The binder covers a stretch of the target where β-strands offer apolar side chains and open backbone, next to a helical segment with aromatic, polar and positively charged residues. Further lysines and arginines lie close by. The target is a bacterial protein of the pyridoxamine 5'-phosphate oxidase family. Every structure and every effect on binding described here is computed, read from how a structure prediction model scores the interface; none is measured.

Target sequence: MNPDEPLFDKEDDTNLGRDSEPAIGERIYELLSQQPYGVLCVQGGGQPYGALVAFAFSEDLRHLSFVTPVTTRKYRLLNDCDQVAFVVDSRSTAADGVMEVEAVTATGRSLLIDDEGEFEHWAELLVRRHPYLKSFVKASTCALFRVDIVRFLHVMRFQEVRQWIPNGPS
Starting binder sequence: SSAREIYERWQRAIAELLAIGDRIIAEAADDDEDDSYLLDGELYLDKNGDPVGYKVTVWVNGKTLEAES

Folding the sequences together gives this model.
Amino acid sequence: MNPDEPLFDKEDDTNLGRDSEPAIGERIYELLSQQPYGVLCVQGGGQPYGALVAFAFSEDLRHLSFVTPVTTRKYRLLNDCDQVAFVVDSRSTAADGVMEVEAVTATGRSLLIDDEGEFEHWAELLVRRHPYLKSFVKASTCALFRVDIVRFLHVMRFQEVRQWIPNGPS
Amino acid sequence: SSAREIYERWQRAIAELLAIGDRIIAEAADDDEDDSYLLDGELYLDKNGDPVGYKVTVWVNGKTLEAES
């Protein structure tokens, strides 16, 4: 851990909305709801690799999912290593440039889904968010991955960093 | 600052990737209402982690198309 990382400069309005402290999970949910694409981070032989994919996620924020053709590099790399990160930011909704950018990094493990019921569940969520995927999720080249999220790292204004674990009381 | 500059370079690369994908979809577009597609992208990085290129894969109605920059 780098102790020199900015821990925080909090001139924000969180003091005004203190009773909305559960807001970090809600802010993460809202960000994921508003952004159609994220950057999937995988690795091969220690080399990191980024890919832009459409995604869906569960309401409890424990899982997200994406689809990709079996011919892609990310498909091959995910077969060798299930450790992933997934980055989503507010680039398409940021009003006043980079200082208002909000981002999350989800870390977790990927799983190729071949169970019919689980596949249908995630395919439905993906098509609901991305109607143009309706034929692709039925294509023979479609690989569907679920990411089981271990934690989020939430960043606001490039200075405020928070960690959140989607591990609810139940 | 360098964080802002890094962010802006990544945003530009992602925007270019998406623009190429949209062009491929448009060129492969069916004249019908329910074009079904997948846009899938990858970024090529140099040794410093800066994006220097990309590959776009588009699946449109059963056909796979690719482009690189």
């Amino acid at each position: 851990m780098n102790p020199d990382e900015p821990l925080f400069d909090k001139e924000d309005d969180t003091n005004l909305g203190r009773d909305s402290e559960p807001a970090i999970g809600e802010r993460i949910y809202e960000l994921l709801s508003q952004q159609p694409y994220g950057v999937l981070c995988v690795q091969g032989g220690g080399q990191p690799y980024g890919a832009l994919v459409a995604f869906a996620f569960s309401e409890d924020l424990r899982h997200l999912s994406f689809v990709t053709p079996v011919t892609t590099r990310k498909y091959r790399l995910l077969n060798d290593c299930d450790q992933v990160a997934f980055v989503v930011d507010s680039r398409s909704t940021a009003a006043d440039g980079v200082m208002e950018v909000e981002a999350v990094t989800a870390t977790g493990r990927s799983l190729l889904i071949d169970d019919e019921g689980e596949f249908e569940h995630w395919a439905e969520l993906l098509v609901r968010r991305h109607p143009y995927l309706k034929s692709f999720v039925k294509a023979s080249t479609c690989a569907l991955f679920r990411v089981d999220i271990v934690r989020f790292l939430h960043v606001m204004r490039f200075q405020e960093v928070r960690q959140w674990i989607p591990n609810g009381p139940s | 600052s360098s964080a802002r500059e890094i962010y802006e370079r990544w945003q530009r690369a992602i925007a270019e990737l998406l623009a190429i994908g949209d062009r491929i979809i448009a060129e492969a577009a069916d004249d019908d209402e329910d074009d079904s597609y997948l846009l899938d992208g990858e970024l090529y990085l140099d040794k410093n982690g800066d994006p220097v290129g990309y590959k776009v894969t588009v699946w449109v109605n059963g056909k796979t198309l690719e482009a690189e920059s």

The binder is a 69-residue minibinder. Its helix 1, the loop after it and strands 1 and 2 all meet the target. Each variant below is compared with the working design, the best one so far, which at first is the starting design.

Problem: Y37 sits in the binder's loop, just before strand 1. What does the swap Y37Q do?

Solution: Y37Q ranks lower than the working design, which stays as it is. Y37 pairs backbone to backbone with the target's Y132 and packs against its ring. The model finds no reliable placement for Q37. Glutamine has no aromatic ring to lay against Y132, which probably contributes.

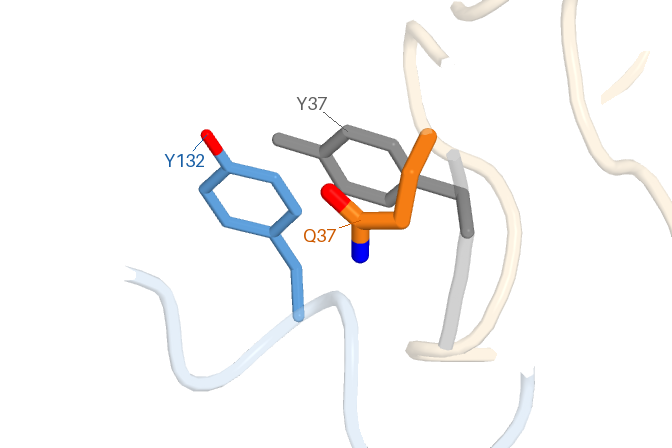
Y37Q beside the target's Y132, with the old side chain in gray, the new one in orange and the target in blue. In every panel, a dashed line is a polar contact in that particular model; some don't hold up in repeat predictions, and the text doesn't count them.

Problem: Q11 lies on the binder's helix 1. How does Q11R fare?

Solution: Q11R ranks level with the working design and is not adopted. Q11 hydrogen-bonds to the target's D89 and R91 and packs on R91; R11 keeps only the packing. Elsewhere, the binder's L45 gains a backbone hydrogen bond to Q47 and packing on P48, which may offset the loss.

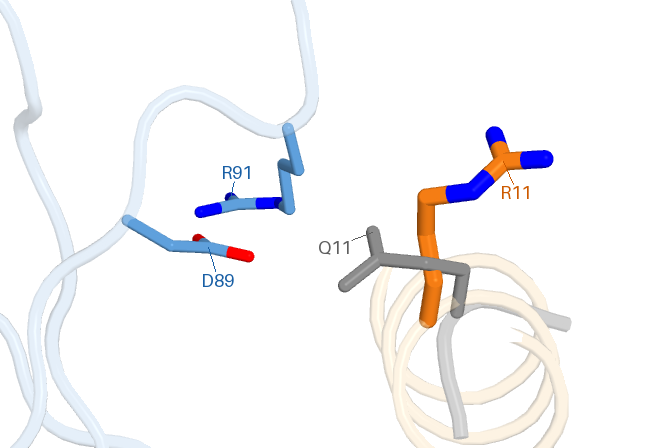
Q11R with the target's D89 and R91.

Problem: Two loop positions change together in D34E + Y37K. Is the pair tolerated?

Solution: The variant is predicted to destabilize the complex strongly, and the working design stands. D34 forms a salt bridge with the target's K134, while Y37 holds Y132. Neither new side chain is placed with confidence. Glutamate keeps the negative charge, so the loss of the tyrosine ring is the likelier problem, though the pair was not separated.

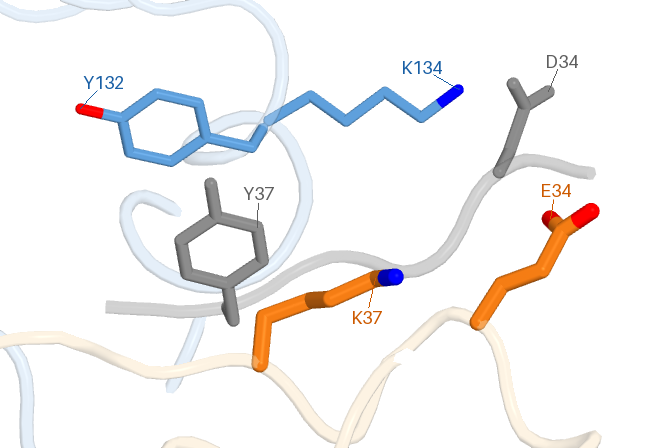
Y37K and D34E, laid onto the earlier design's pose, with the target's Y132 and K134.

Problem: D34S + D40N removes two negative charges, one in the loop and one on strand 1. What follows?

Solution: This variant ranks far lower, so neither swap is kept. D34 bridges to the target's K134; D40 bridges to K74 and hydrogen-bonds to T68. The model cannot settle S34 or N40. Both replacements are neutral, so losing attraction to the two lysines is a reasonable explanation, with the shares unknown.

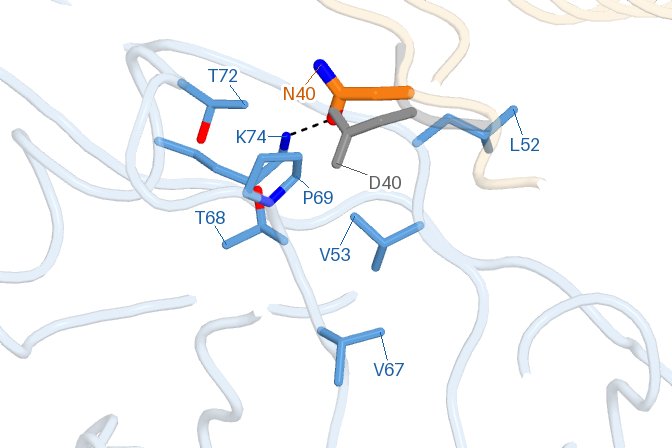
D40N among the target's L52, V53, V67, T68, P69, T72 and K74.

Problem: Y37D + L43M alters the loop and the middle of strand 1. Does the complex hold?

Solution: It is predicted to be much less stable, and the working design is unchanged. Y37 pairs with and packs on the target's Y132, and L43 pairs backbone to backbone with G50. Neither replacement gets a trustworthy position. Aspartate cannot offer Y37's aromatic surface, but the part played by methionine stays open.

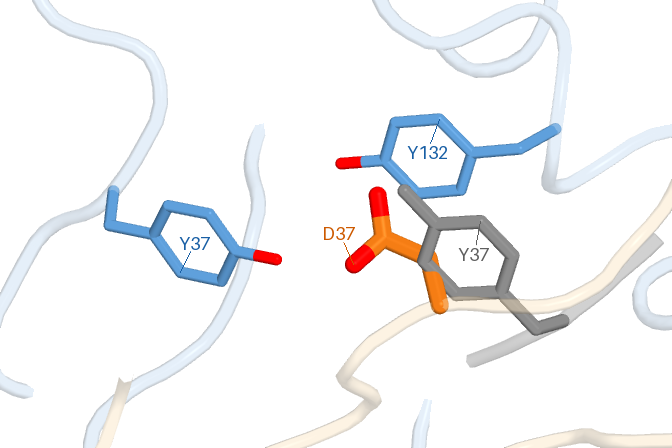
Y37D, laid onto the earlier design's pose, with the target's Y37 and Y132.

Problem: Y7E + L43F puts an acid on helix 1 and an aromatic ring on strand 1. Up or down?

Solution: The variant is predicted to stabilize the complex and becomes the working design, carrying both swaps. Y7 packs on the target's V98, V101 and F158; E7 instead packs on R91 and forms a salt bridge with it. L43 only pairs with G50, whereas F43 keeps that pairing, packs on G50, A51 and L52, and adds a backbone hydrogen bond to R73. Opposite charge at one site and a larger apolar surface at the other both plausibly help, but they were not tested apart.

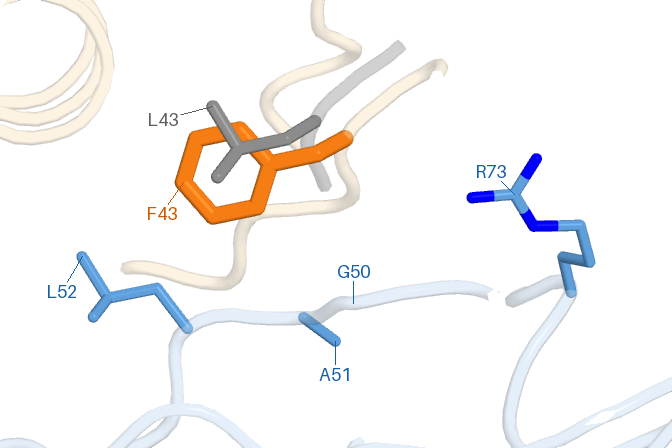
L43F with the target's G50, A51, L52 and R73.

Problem: R4M + E42Y changes the start of helix 1 and a strand 1 position. What is the result?

Solution: It ranks far below the working design and is dropped. R4 has no steady contact with the target here, but E42 packs on R73 and K74, hydrogen-bonds to their backbone and bridges to K74. The model places neither M4 nor Y42 confidently. Tyrosine has no negative charge to offer K74, a likely part of the loss.

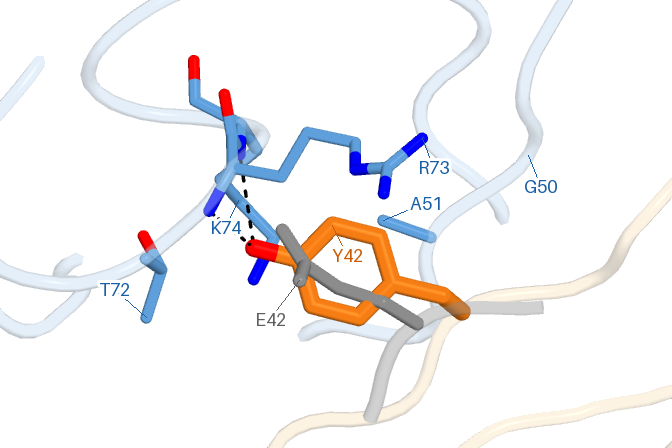
E42Y near the target's G50, A51, T72, R73 and K74.

Problem: L38I + F43E touches two strand 1 positions. Can the strand absorb them?

Solution: The variant is predicted to destabilize the complex greatly, and the working design keeps L38 and F43. L38 packs on the target's V67, P69, L133 and F136, and F43 on G50, A51 and L52. Both new residues lack a confident placement. A charged glutamate probably suits F43's largely apolar surroundings badly; isoleucine's effect cannot be isolated.

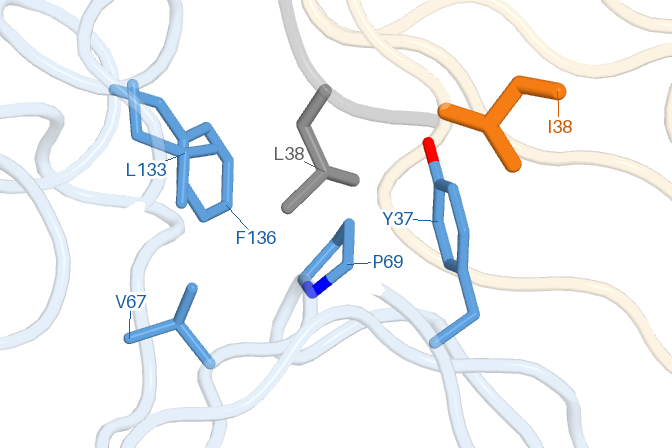
L38I, laid onto the earlier design's pose, with the target's Y37, V67, P69, L133 and F136.

Problem: Position 38 now changes alone, by L38F. Does a larger apolar side chain work?

Solution: L38F ranks far lower and is not carried forward. L38 fills a space among V67, P69, L133 and F136 of the target, and the model has no firm position for F38. Since phenylalanine is also apolar, its bulk is the likelier trouble.

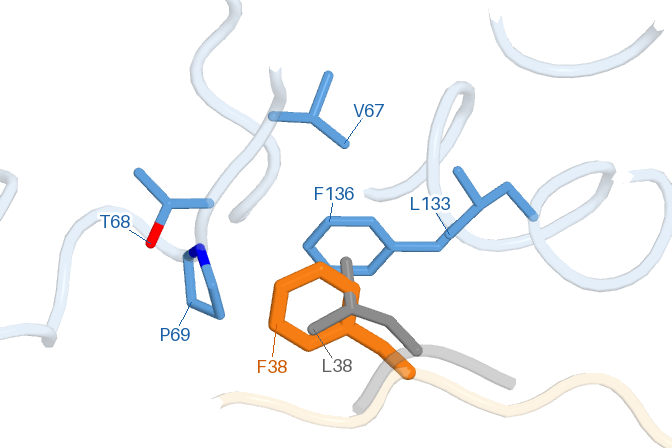
L38F with the target's V67, T68, P69, L133 and F136.

Problem: L39F + Y44F adds one ring and strips a hydroxyl from another, both on strand 1. Does it matter?

Solution: It does: the variant is predicted to be far less stable, and the working design remains. Yet L39 only grazes the target's Y37 and L52, and Y44 only grazes R73. Neither phenylalanine is confidently placed. Such slight contacts do not explain so large a drop.

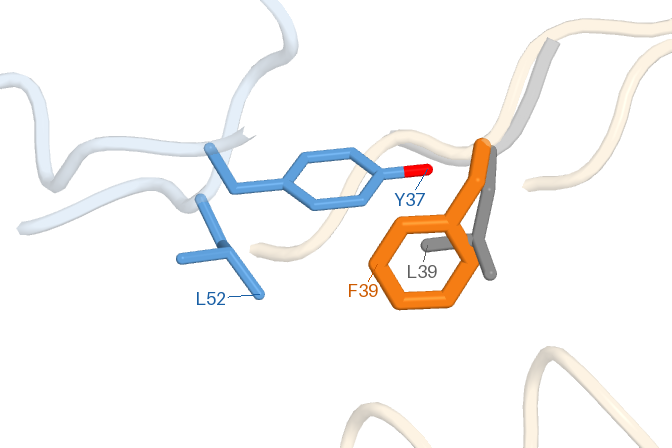
L39F with the target's Y37 and L52.

Problem: Y37F + L38N pairs a mild loop swap with a polar one on strand 1. Where does it rank?

Solution: It ranks lower, and neither swap is kept. F37 retains both the backbone pairing and the packing on the target's Y132. N38 still meets L133 and F136 but loses V67 and P69, and the binder's E42 loses its packing on R73 and K74 and its hydrogen bond to K74's backbone. Polar asparagine is probably a poor match for the apolar site around L38.

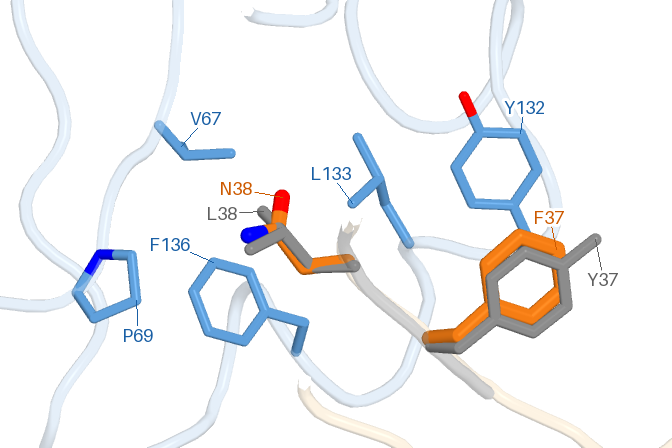
L38N and Y37F with the target's V67, P69, Y132, L133 and F136.

Problem: I14M + L39Q changes helix 1 and strand 1 at once. What happens?

Solution: The complex is predicted to be strongly destabilized, so the working design stays put. I14 packs on the target's L52, which L39 also touches lightly along with Y37. Neither replacement is placed reliably. Polar glutamine may be unwelcome beside L52, but the two swaps cannot be told apart.

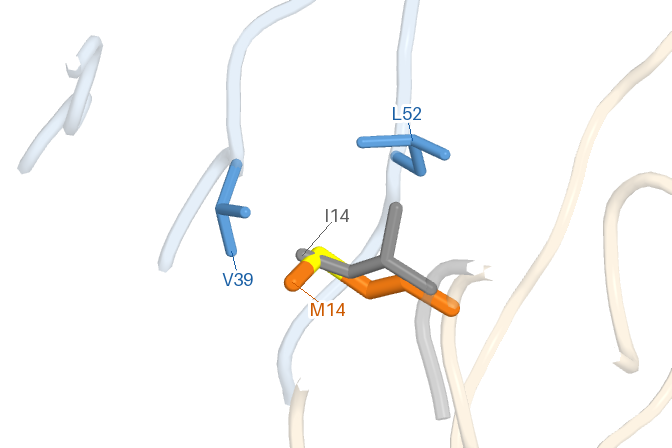
I14M with the target's V39 and L52.

Problem: L45 is near the end of strand 1. Is L45F an improvement?

Solution: No, L45F ranks far lower and is set aside. L45 makes only light contact with the target's Q47, P48, Y49 and G50, while F45 actually packs on Y49 and G50. The binder's D35 loses a backbone hydrogen bond to K134, and E42 loses its packing on R73. These changes hardly account for so large a fall.

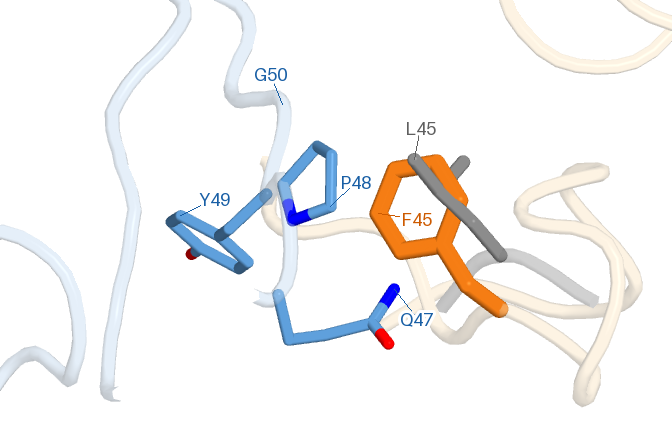
L45F with the target's Q47, P48, Y49 and G50.

Problem: D35L replaces an acid in the binder's loop with an apolar residue. Gain or loss?

Solution: D35L is predicted to stabilize the complex and joins the working design. D35's backbone hydrogen bond to the target's K134 disappears, and L35 merely brushes Y132 and K134. Nearby, S36 gains packing on K134 and a hydrogen bond to S135; E7 gains packing on F158, while D40 loses P69. The benefit seems to come through neighbors, though the contacts do not settle it.

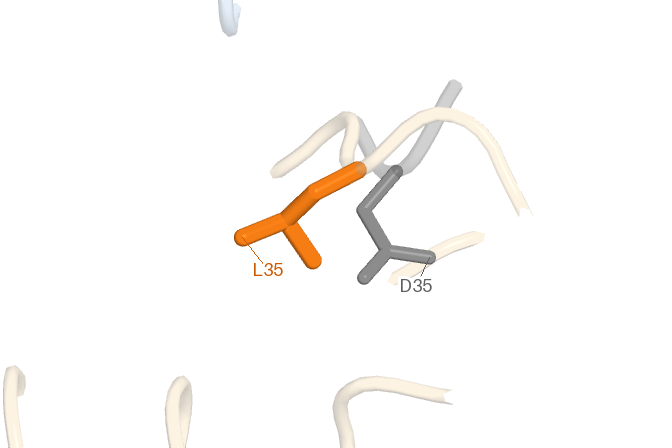
D35L, with no target residue close enough to be drawn.

Problem: S36D + D40E adds an acid in the loop and lengthens one on strand 1. What is the effect?

Solution: The variant ranks higher, and both swaps are carried forward. S36 hydrogen-bonds to S135 and to the backbone of Y132 and S135; D36 keeps the bond to S135, packs on Y132 and forms a salt bridge with K134. E40 keeps D40's hydrogen bond to T68 and bridge to K74, and adds packing on V53. Some packing by L38 and W59 is lost. Added negative charge near K134 likely helps, but credit cannot be divided.

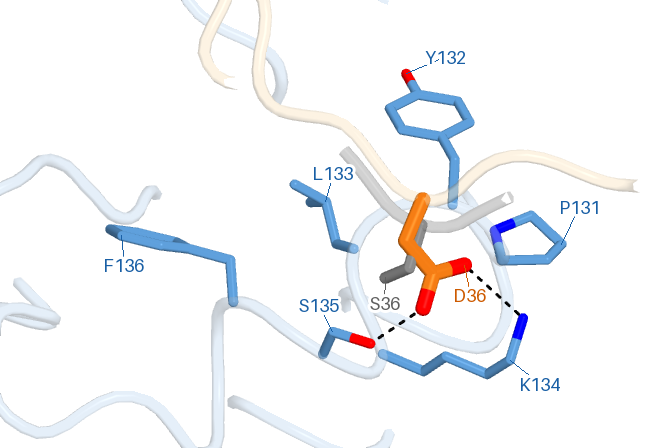
S36D with the target's P131, Y132, L133, K134, S135 and F136.

Problem: A3D + L17I makes two changes on helix 1. Do they register?

Solution: They do: the variant is predicted to stabilize the complex and becomes the working design. Position 3 has no steady target contact before or after, and I17 packs on L52 just as L17 does. The binder's W10 even loses its packing on V39. The contacts do not explain the gain.

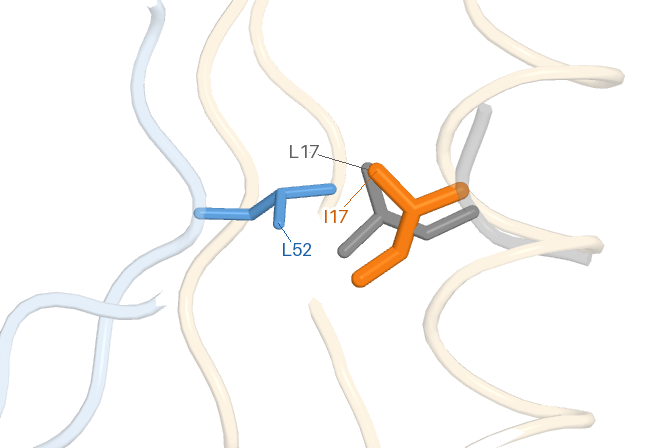
L17I with the target's L52.

Problem: E42D + F43E shortens one acid on strand 1 and introduces another beside it. Does the strand accept them?

Solution: It ranks far lower, and the working design is kept. D42 looks well occupied, hydrogen-bonding to Y49 and bridging to K74, where E42 now only packs on Y49. E43 keeps the backbone pairing with G50 but loses F43's packing on V39, A51 and L52. A charge in that apolar patch is the probable fault.

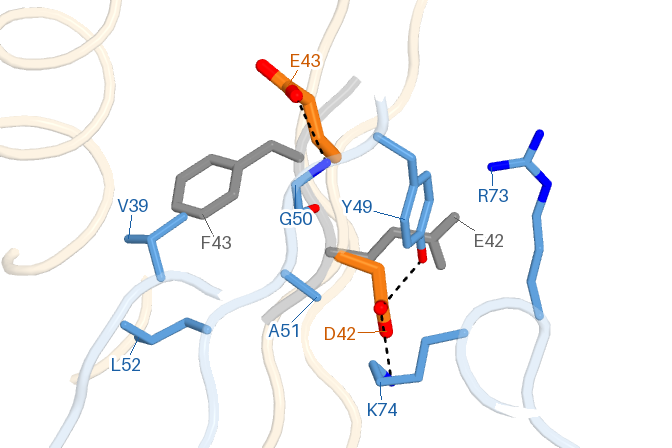
F43E and E42D with the target's V39, Y49, G50, A51, L52, R73 and K74.

Problem: I17A + L45F trims helix 1 and enlarges the end of strand 1. How does the pair rank?

Solution: It is predicted to be far less stable, and neither swap is adopted. I17 packs on L52, which A17 hardly reaches, and I14 loses L52 as well. L45 packs on P48 and Y49, whereas F45 only skims P48 and G50. Alanine's small size plausibly costs apolar contact, although L45F is also present.

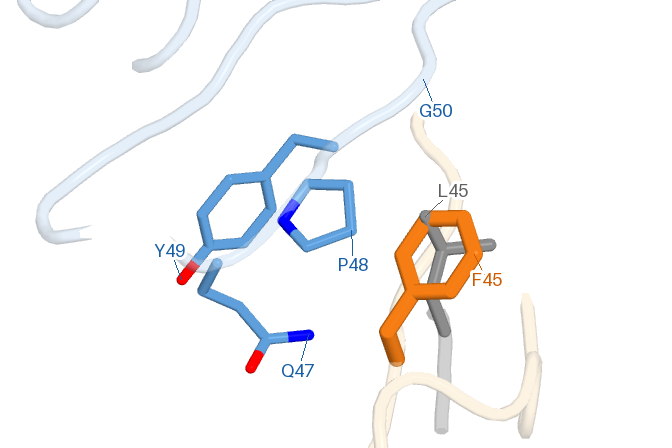
L45F with the target's Q47, P48, Y49 and G50.

The overall best is therefore the working design with A3D, Y7E, L17I, D35L, S36D, D40E and L43F, which ranks far higher than the starting design.

Final binder sequence: SSDREIEERWQRAIAEILAIGDRIIAEAADDDEDLDYLLEGEFYLDKNGDPVGYKVTVWVNGKTLEAES

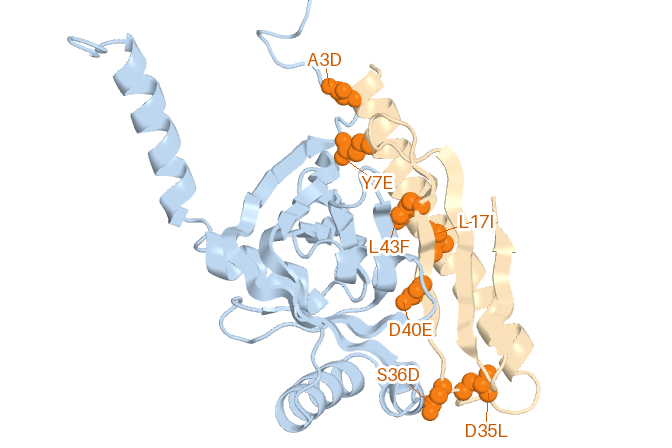
The whole final complex, with the target in pale blue, the binder in pale orange and the side chains that differ from the start as orange spheres.

The predictions favor a binder whose strand 1 pairs with the target's L52 and G50 through G41 and F43, and whose apolar side chains fit closely. Position 43 favors phenylalanine, packed on V39, G50, A51 and L52; both variants with glutamate there fall far. Position 38 favors leucine against P69, L133 and F136, since phenylalanine alone fails and the isoleucine and asparagine variants also rank lower. Leucine is favored at 45 too. On helix 1, I14, I17 and L18 supply apolar contact with L52, and shrinking position 17 looks risky.

Charge matters around this core. Acids at 36 and 40 suit the surroundings of K134 and K74, and E7 can reach arginine, R157 in the final model. In the loop, tyrosine at 37 is the safest choice for Y132: glutamine alone ranks lower, while phenylalanine keeps the contacts but is untested by itself. Leucine at 35 helps for reasons the contacts leave unclear. What the predictions warn against is charge in the patch under F43, extra bulk at 38 or 45, and loss of the acid at 40, though that last warning comes from a paired variant. Whether any of these designs binds in reality remains unknown.